A methionine on one of the target's helices lies within a nonpolar patch, in a site that also offers serines, lysines and acidic side chains. The target is a LysR family transcriptional regulator from Acidaminococcus, possibly a single domain of it, and the binder is a nanobody. Nothing here was made or tested: structures and binding effects alike are computed.

Target sequence: MEKDLVETFLTIAKVNNISEASRVLYVSQATVSYRLKQLERQVGAQLVLRQQGSRGTQLTPNGKRLLPLAQSWLSVNMAFENFQPQE

Starting nanobody, numbered sequentially along the chain: QVQLVESGGGLVQPGGSLRLSCAASGIHHVILLSGWYRQAPGKQRELVARSILAVSTKYADSVKGRFTISRDNDKSTVYLQMNSLKPEDTAVYYCNINYYDLPAKTPGTSWGQGTQVTVSS

In silico complex, binder last:
Amino acid sequence: MEKDLVETFLTIAKVNNISEASRVLYVSQATVSYRLKQLERQVGAQLVLRQQGSRGTQLTPNGKRLLPLAQSWLSVNMAFENFQPQE
Amino acid sequence: QVQLVESGGGLVQPGGSLRLSCAASGIHHVILLSGWYRQAPGKQRELVARSILAVSTKYADSVKGRFTISRDNDKSTVYLQMNSLKPEDTAVYYCNINYYDLPAKTPGTSWGQGTQVTVSS
């Protein structure tokens, strides 16, 4: 599980818009879409609904269930990255 | 910088309940760790409850079974449910979070200003 995939999913969930997520993350919309598709492939489920009448992006039921796991994953990942060995 | 706004404190009788809230400003962050601390007059600030979502939760021995920490991810809000309150719970309660800033890709830490809880007959 790559941090960029999780960050991208969490950003889409916060802003409900792929274009805005690309601006928040400083990457192209194509990169956002690619990362989302990679995460969906890894978890084996669609996480985000495409194209709705409100012009926003919504999570699927599986996307909503994944949210707390994705947040926890990022928390643990940051703990690994900031590990302070002691001698 | 994420700013925290605490609410829900006040005056309550022994045996009563209060629910403290801590709302984090902005939407471009993820709460990594959340906790509640308290400080009574003349005493050092002490941990009340601390939570890493889905990993661990720790409570001070004096509040176990009476207090529950929780959060609402949709509202970026952390809660402390305080039941069976005692006069010794009287203190200023502080919210603390560690968060991840999504645009900057860096961790951060914020403290609330504190909310007074007073338990007296």
């Amino acid at each position: 599980m790559e941090k960029d995939l999780v960050e991208t999913f969490l950003t889409i969930a916060k802003v409900n818009n792929i274009s805005e997520a690309s601006r928040v993350l400083y990457v192209s919309q194509a990169t956002v879409s690619y990362r989302l598709k990679q995460l969906e492939r890894q978890v084996g489920a669609q996480l985000v609904l495409r194209q709705q009448g409100s012009r926003g992006t919504q999570l699927t039921p599986n996307g909503k269930r994944l949210l707390p796991l994705a947040q926890s994953w990022l928390s643990v990942n940051m703990a690994f990255e900031n590990f302070q060995p002691q001698e | 910088q994420v700013q925290l706004v605490e609410s829900g404190g006040g005056l309550v009788q022994p045996g009563g309940s209060l629910r403290l809230s801590c709302a984090a400003s902005g939407i471009h962050h993820v709460i990594l760790l959340s906790g509640w601390y308290r400080q009574a007059p003349g005493k050092q600030r002490e941990l009340v409850a601390r939570s890493i979502l889905a990993v661990s939760t720790k409570y001070a021995d004096s509040v176990k079974g009476r207090f529950t920490i929780s959060r609402d991810n949709d509202k970026s809000t952390v809660y402390l449910q305080m039941n069976s309150l005692k006069p010794e719970d009287t203190a200023v309660y502080y919210c603390n979070i560690n968060y991840y800033d999504l645009p900057a890709k860096t961790p951060g830490t914020s403290w609330g200003q504190g909310t007074q809880v007073t338990v007296s007959s």

The methionine is the target's M78. Every mutation is made in the binder, and each variant is compared with the reference, the best design so far.

## Variant 1: I52L + L53W + P103F

In CDR2, I52 grazes target S75 and L53 makes a backbone hydrogen bond to S72. In CDR3, P103 rests on target V24. How would a binder carrying I52L + L53W + P103F fare?

Result: Likely worse than the reference. No reliable bound structure emerges. The two aromatic rings may need more room than the site offers, but the three mutations cannot be judged separately.

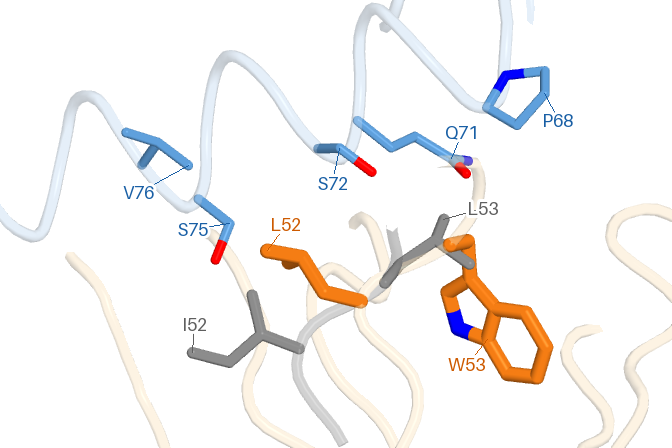
Binder L53W and I52L with target P68, Q71, S72, S75 and V76; old side chains are gray, new ones orange and target residues blue. The close-ups each come from a single predicted structure, whose polar contacts are dashed; a bond that most other predictions lack is treated as absent in the text.

## Variant 2: K105L + P107R

In CDR3, K105 forms salt bridges with target D4 and E7, though it also sits near the like-charged R35. P107 lies against M78. Does K105L + P107R bring stronger binding?

Result: No, predicted binding weakens greatly, and the binder's placement becomes uncertain. Leucine cannot pair with the acidic residues, and arginine may be a poor neighbor for methionine.

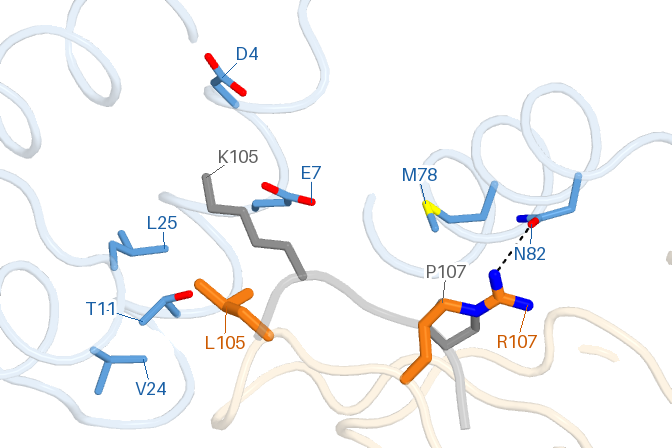
K105L and P107R with target D4, E7, M78 and nearby residues.

## Variant 3: I27V + L32E

In CDR1, I27 brushes target K14 and V15. L32 nestles against L74, S75 and M78, with a backbone hydrogen bond to S75. Suppose I27V + L32E were swapped in: would that be an upgrade?

Result: No, a large predicted downgrade, without a dependable complex. Burying glutamate against a mostly nonpolar patch is probably costly, although the shorter side chain at 27 may contribute.

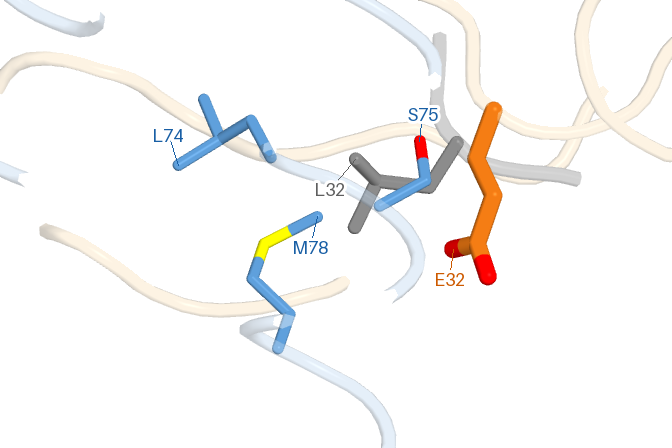
L32E with target L74, S75 and M78.

## Variant 4: Y100N + L102E

In CDR3, Y100 hydrogen-bonds to target E7 and lies across E7, L74 and M78, while L102 touches T11. How does Y100N + L102E compare with the reference?

Result: It probably underperforms by a wide margin, and no clear binding mode appears. Asparagine lacks tyrosine's reach and broad ring, and the new glutamate may be repelled by target E7.

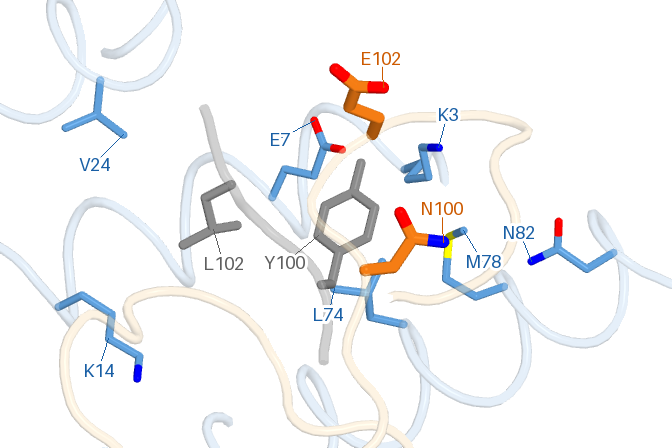
Y100N and L102E laid onto the earlier design's pose, with target residues including E7, K14, L74 and M78.

## Variant 5: P107Q

P107 in CDR3 touches target M78 but has no side-chain group able to hydrogen-bond. What would you anticipate from P107Q?

Result: A predicted improvement. Q107 keeps the M78 contact and adds a hydrogen bond to target N82. Glutamine seems to suit this boundary, laying its methylene groups against methionine while its amide reaches a polar partner. This variant becomes the reference.

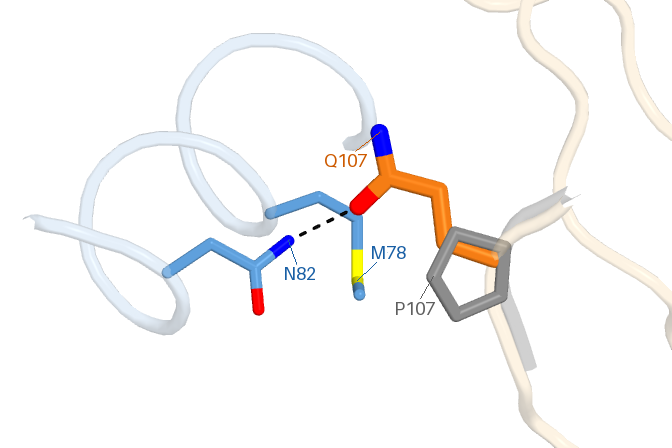
P107Q with target M78 and N82.

## Variant 6: H29W + L32F

In CDR1, H29 makes a backbone hydrogen bond to target K14, and L32 covers L74, S75 and M78. Will H29W + L32F let the binder engage more strongly?

Result: No, far less strongly in the prediction, which settles on no trustworthy arrangement. Two larger rings in one loop may keep it from seating against the helices.

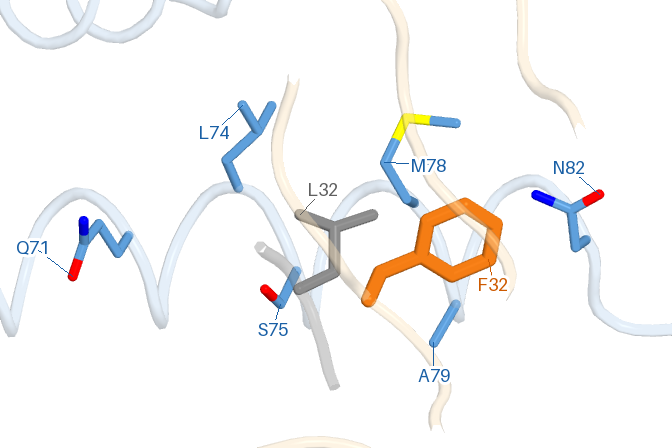
L32F with target L74, S75, M78 and nearby residues.

## Variant 7: L32F + P103I

L32 in CDR1 sits on target L74, S75 and M78, and P103 in CDR3 meets V24. How would the binder fare with L32F + P103I?

Result: Likely worse than the reference. I103 still touches V24, while F32 reaches S75, M78, A79 and N82 but loses L74 and its backbone bond. Binder V30 and I31 gain contacts with S75, and I52 with A79. However, H28 leaves V24, H29 loses its bond to K14, and Y100 stops packing against K3. The larger ring may shift the binder, sacrificing established contacts for new ones.

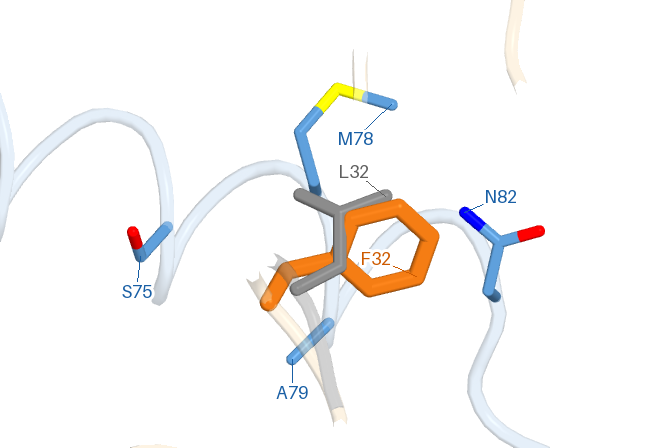
L32F, with the old binder laid onto the new pose, beside target S75, M78, A79 and N82.

## Variant 8: V30F + L53F

V30 in CDR1 fits against target L10 and L74, and L53 in CDR2 bonds to S72 through the backbone. Does V30F + L53F strengthen binding?

Result: No, computed binding falls sharply, and the binder cannot be placed with confidence. The space by the two target leucines may suit valine but not a ring, though F53 could also crowd the interface.

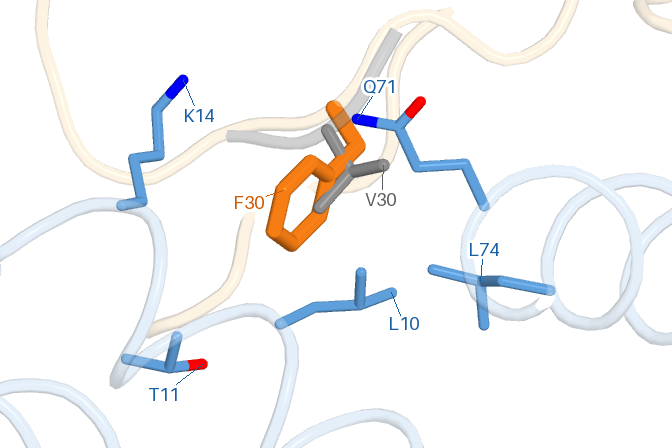
V30F with target L10, T11, K14, Q71 and L74.

## Variant 9: H29D + V30Y

In CDR1, H29 has its backbone bond to target K14, and V30 contacts L10 and L74. Would swapping in H29D + V30Y be an upgrade?

Result: No, a steep modelled downgrade, with the bound arrangement unresolved. Aspartate near a lysine might look attractive, but the existing bond is a backbone contact. A second loss with a ring at 30 hints at limited room, without isolating the cause.

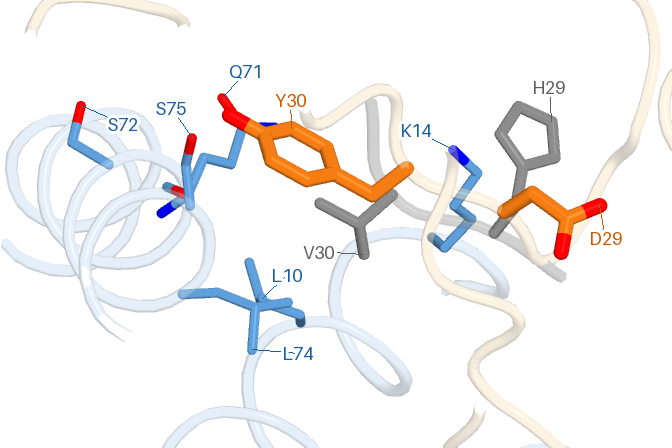
V30Y and H29D with target L10, K14, L74 and nearby residues.

## Variant 10: L32W + L53I + Y100E

L32 in CDR1 and Y100 in CDR3 both touch target L74 and M78. Y100 also hydrogen-bonds to K3 and E7 in this reference, and L53 in CDR2 has its backbone bond to S72. How does L32W + L53I + Y100E measure up?

Result: It probably falls far short, yielding no convincing complex. Tryptophan may overfill the nonpolar patch, while glutamate removes a ring from it and puts negative charge near E7.

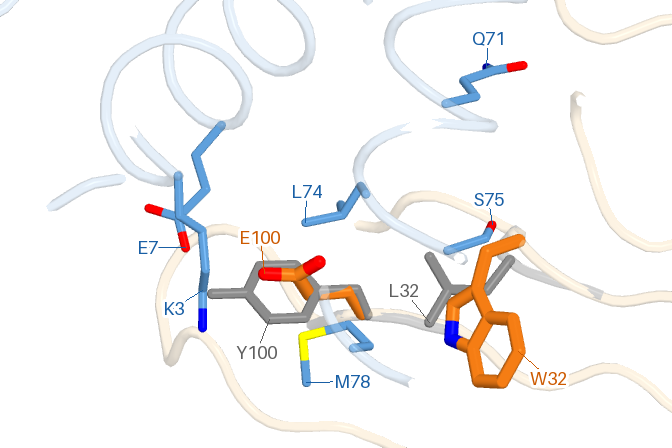
L32W and Y100E laid onto the earlier design's pose, with target residues including E7, L74 and M78.

## Variant 11: H28L + H29F + L53T

In CDR1, H28 touches target V24 and H29 makes a backbone bond to K14. L53 in CDR2 makes one to S72. What would you expect from H28L + H29F + L53T?

Result: A computed improvement. L28 contacts K14, V15 and V24, and F29 preserves the backbone bond. T53 rests against S72 in place of the hydrogen bond, binder I52 settles onto S75, and K105 is no longer close to target R35. Leucine plausibly suits the valines, and compact threonine the close approach to the helix, but the credit is shared. All three mutations enter the reference.

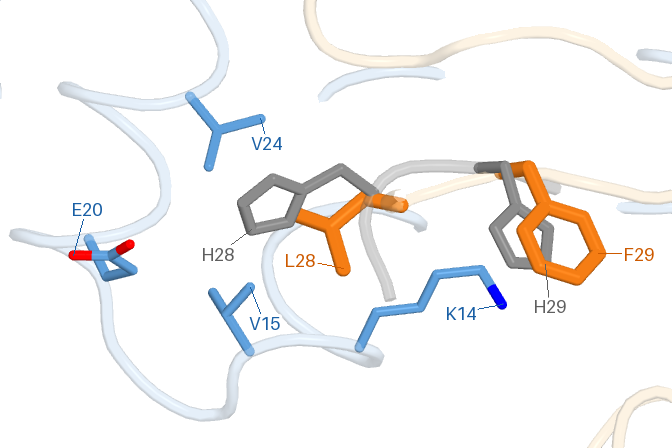
H28L and H29F with target K14, V15, E20 and V24.

## Variant 12: T53N + Q107P

T53 in CDR2 rests on target S72, while Q107 in CDR3 touches M78 and hydrogen-bonds to N82. Will T53N + Q107P make the binder hold more strongly?

Result: No, less strongly, as modelled. N53 only skims S72, and P107 keeps M78 but loses the N82 bond. This agrees with the earlier benefit of glutamine, though looser packing at 53 may add to the loss.

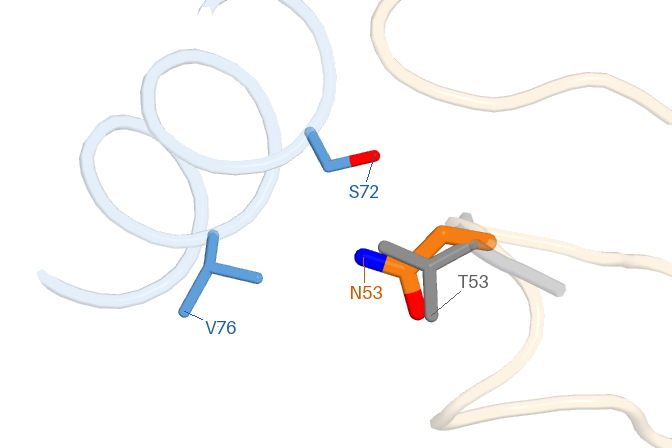
T53N with target S72 and V76.

## Variant 13: F29L + Y100K

F29 in CDR1 makes the backbone bond to target K14. Y100 in CDR3 hydrogen-bonds to E7 and spans E7, L74 and M78. How would a binder with F29L + Y100K fare?

Result: Likely much worse, with no well-defined complex. Lysine could in principle pair with E7, but probably cannot replace a ring lying on L74 and M78. The part played by L29 is unclear.

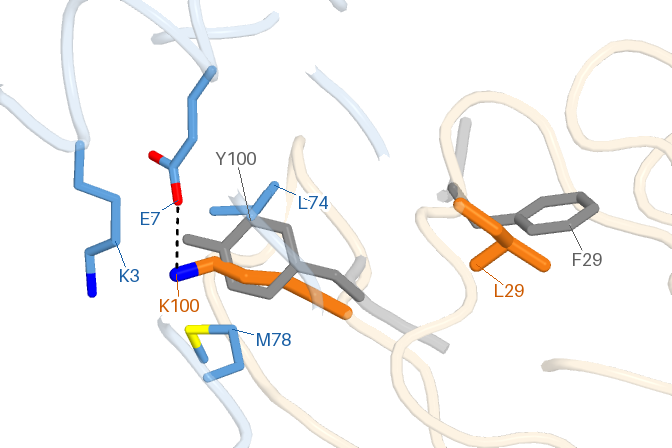
Y100K and F29L with target K3, E7, L74 and M78.

## Variant 14: I52Q + K58N

In CDR2, I52 lies against target S75, and K58 has no lasting target contact. Does I52Q + K58N bring stronger binding?

Result: Yes, stronger binding is predicted. Q52 only grazes S75 and A79, and N58 has no steady partner, so their own contacts do not explain the gain. Nearby, binder T53 now packs against S75 and makes a backbone bond to it, A54 meets S72, and L32 loses its bond to S75. CDR2 may simply seat better. Both mutations are carried forward.

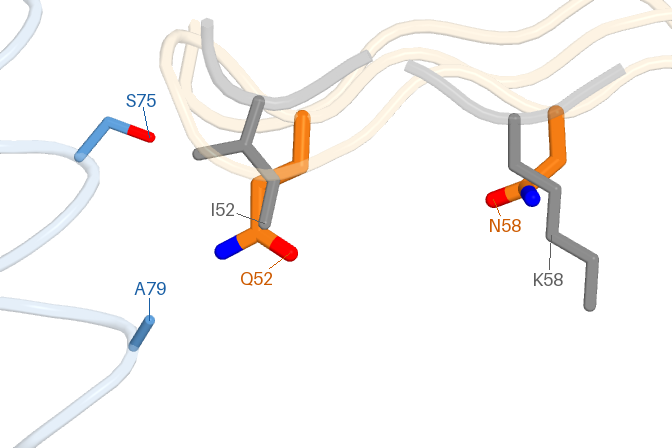
I52Q and K58N with target S75 and A79.

## Variant 15: Q52I + K105R + G108Y

Q52 in CDR2 lightly touches target S75 and A79. In CDR3, K105 forms a salt bridge with E7, and G108 has no steady contact. Would Q52I + K105R + G108Y be an upgrade?

Result: No, more of a wash in the prediction, so the reference stays. R105 pairs with both D4 and E7, I52 brushes S75, and Y108 finds no regular partner. Binder Q107 loses M78, which may offset the extra salt bridge.

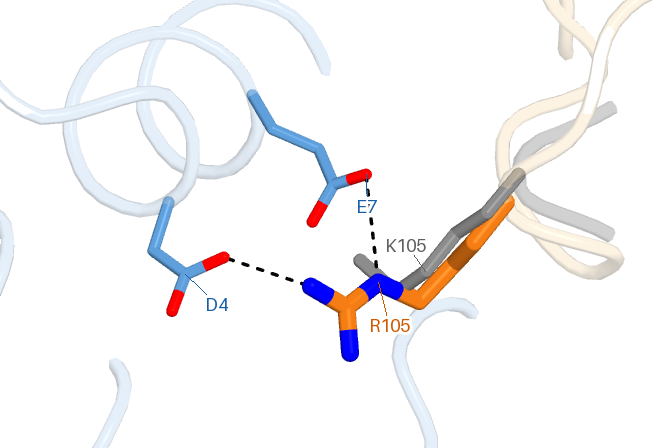
K105R with target D4 and E7.

## Variant 16: T53Y + Y100H

T53 in CDR2 contacts target S75 through packing and a backbone bond. Y100 in CDR3 hydrogen-bonds to K3 and E7 and lies against both, plus L74 and M78. How does T53Y + Y100H compare with the reference?

Result: It probably underperforms badly. Y53 keeps the backbone bond and now touches P68, Q71 and S72, while binder Q52 gains a bond to the S75 backbone. H100 retains E7 and L74 but loses K3 and M78. The smaller ring probably cannot span the site, though bulk at 53 may also cost something.

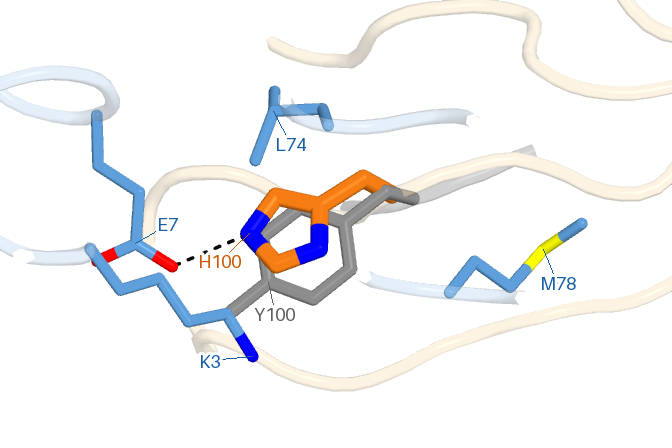
Y100H with target K3, E7, L74 and M78.

## What this target wants

The overall best is variant 14, carrying H28L + H29F + I52Q + L53T + K58N + P107Q. It is predicted to bind far better than the start, with a confidently modelled interface.

Final sequence: QVQLVESGGGLVQPGGSLRLSCAASGILFVILLSGWYRQAPGKQRELVARSQTAVSTNYADSVKGRFTISRDNDKSTVYLQMNSLKPEDTAVYYCNINYYDLPAKTQGTSWGQGTQVTVSS

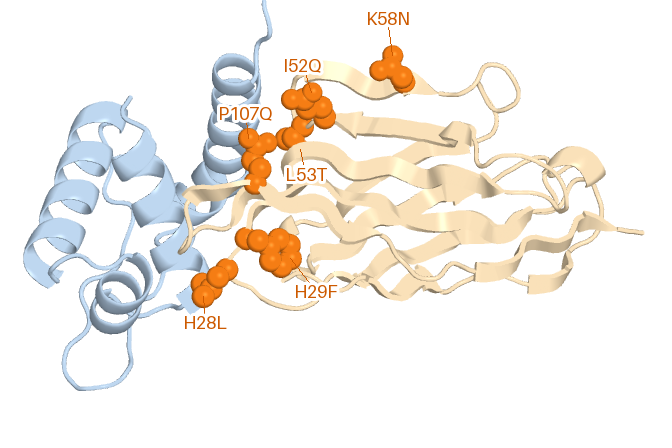
The final complex, with the target pale blue, the binder pale orange and side chains that differ from the start as orange spheres.

The predictions favor modest nonpolar side chains on the patch around target L74 and M78, supplied by binder V30 and L32. Beside them they favor Y100, whose ring covers the patch while it hydrogen-bonds to target K3 and E7. Glutamine at binder 107, touching M78 and bonding to N82, is the only mutation whose benefit is isolated.

Around this center, the favored design places a positive charge at binder 105 by target E7, nonpolar L28 and P103 on V24, and L102 against E7, L10 and K14. Compact T53 and A54 meet target S75 and S72. Binder I27 and F29 make backbone bonds to K14, and framework N73 bonds to Q71.

The predictions discourage aromatic rings at binder 30, 32 and 53, acidic residues at 32 or 102, and the loss of Y100 or the charge at 105. These warnings all come from combined mutations, so they are patterns and not proof about any single position.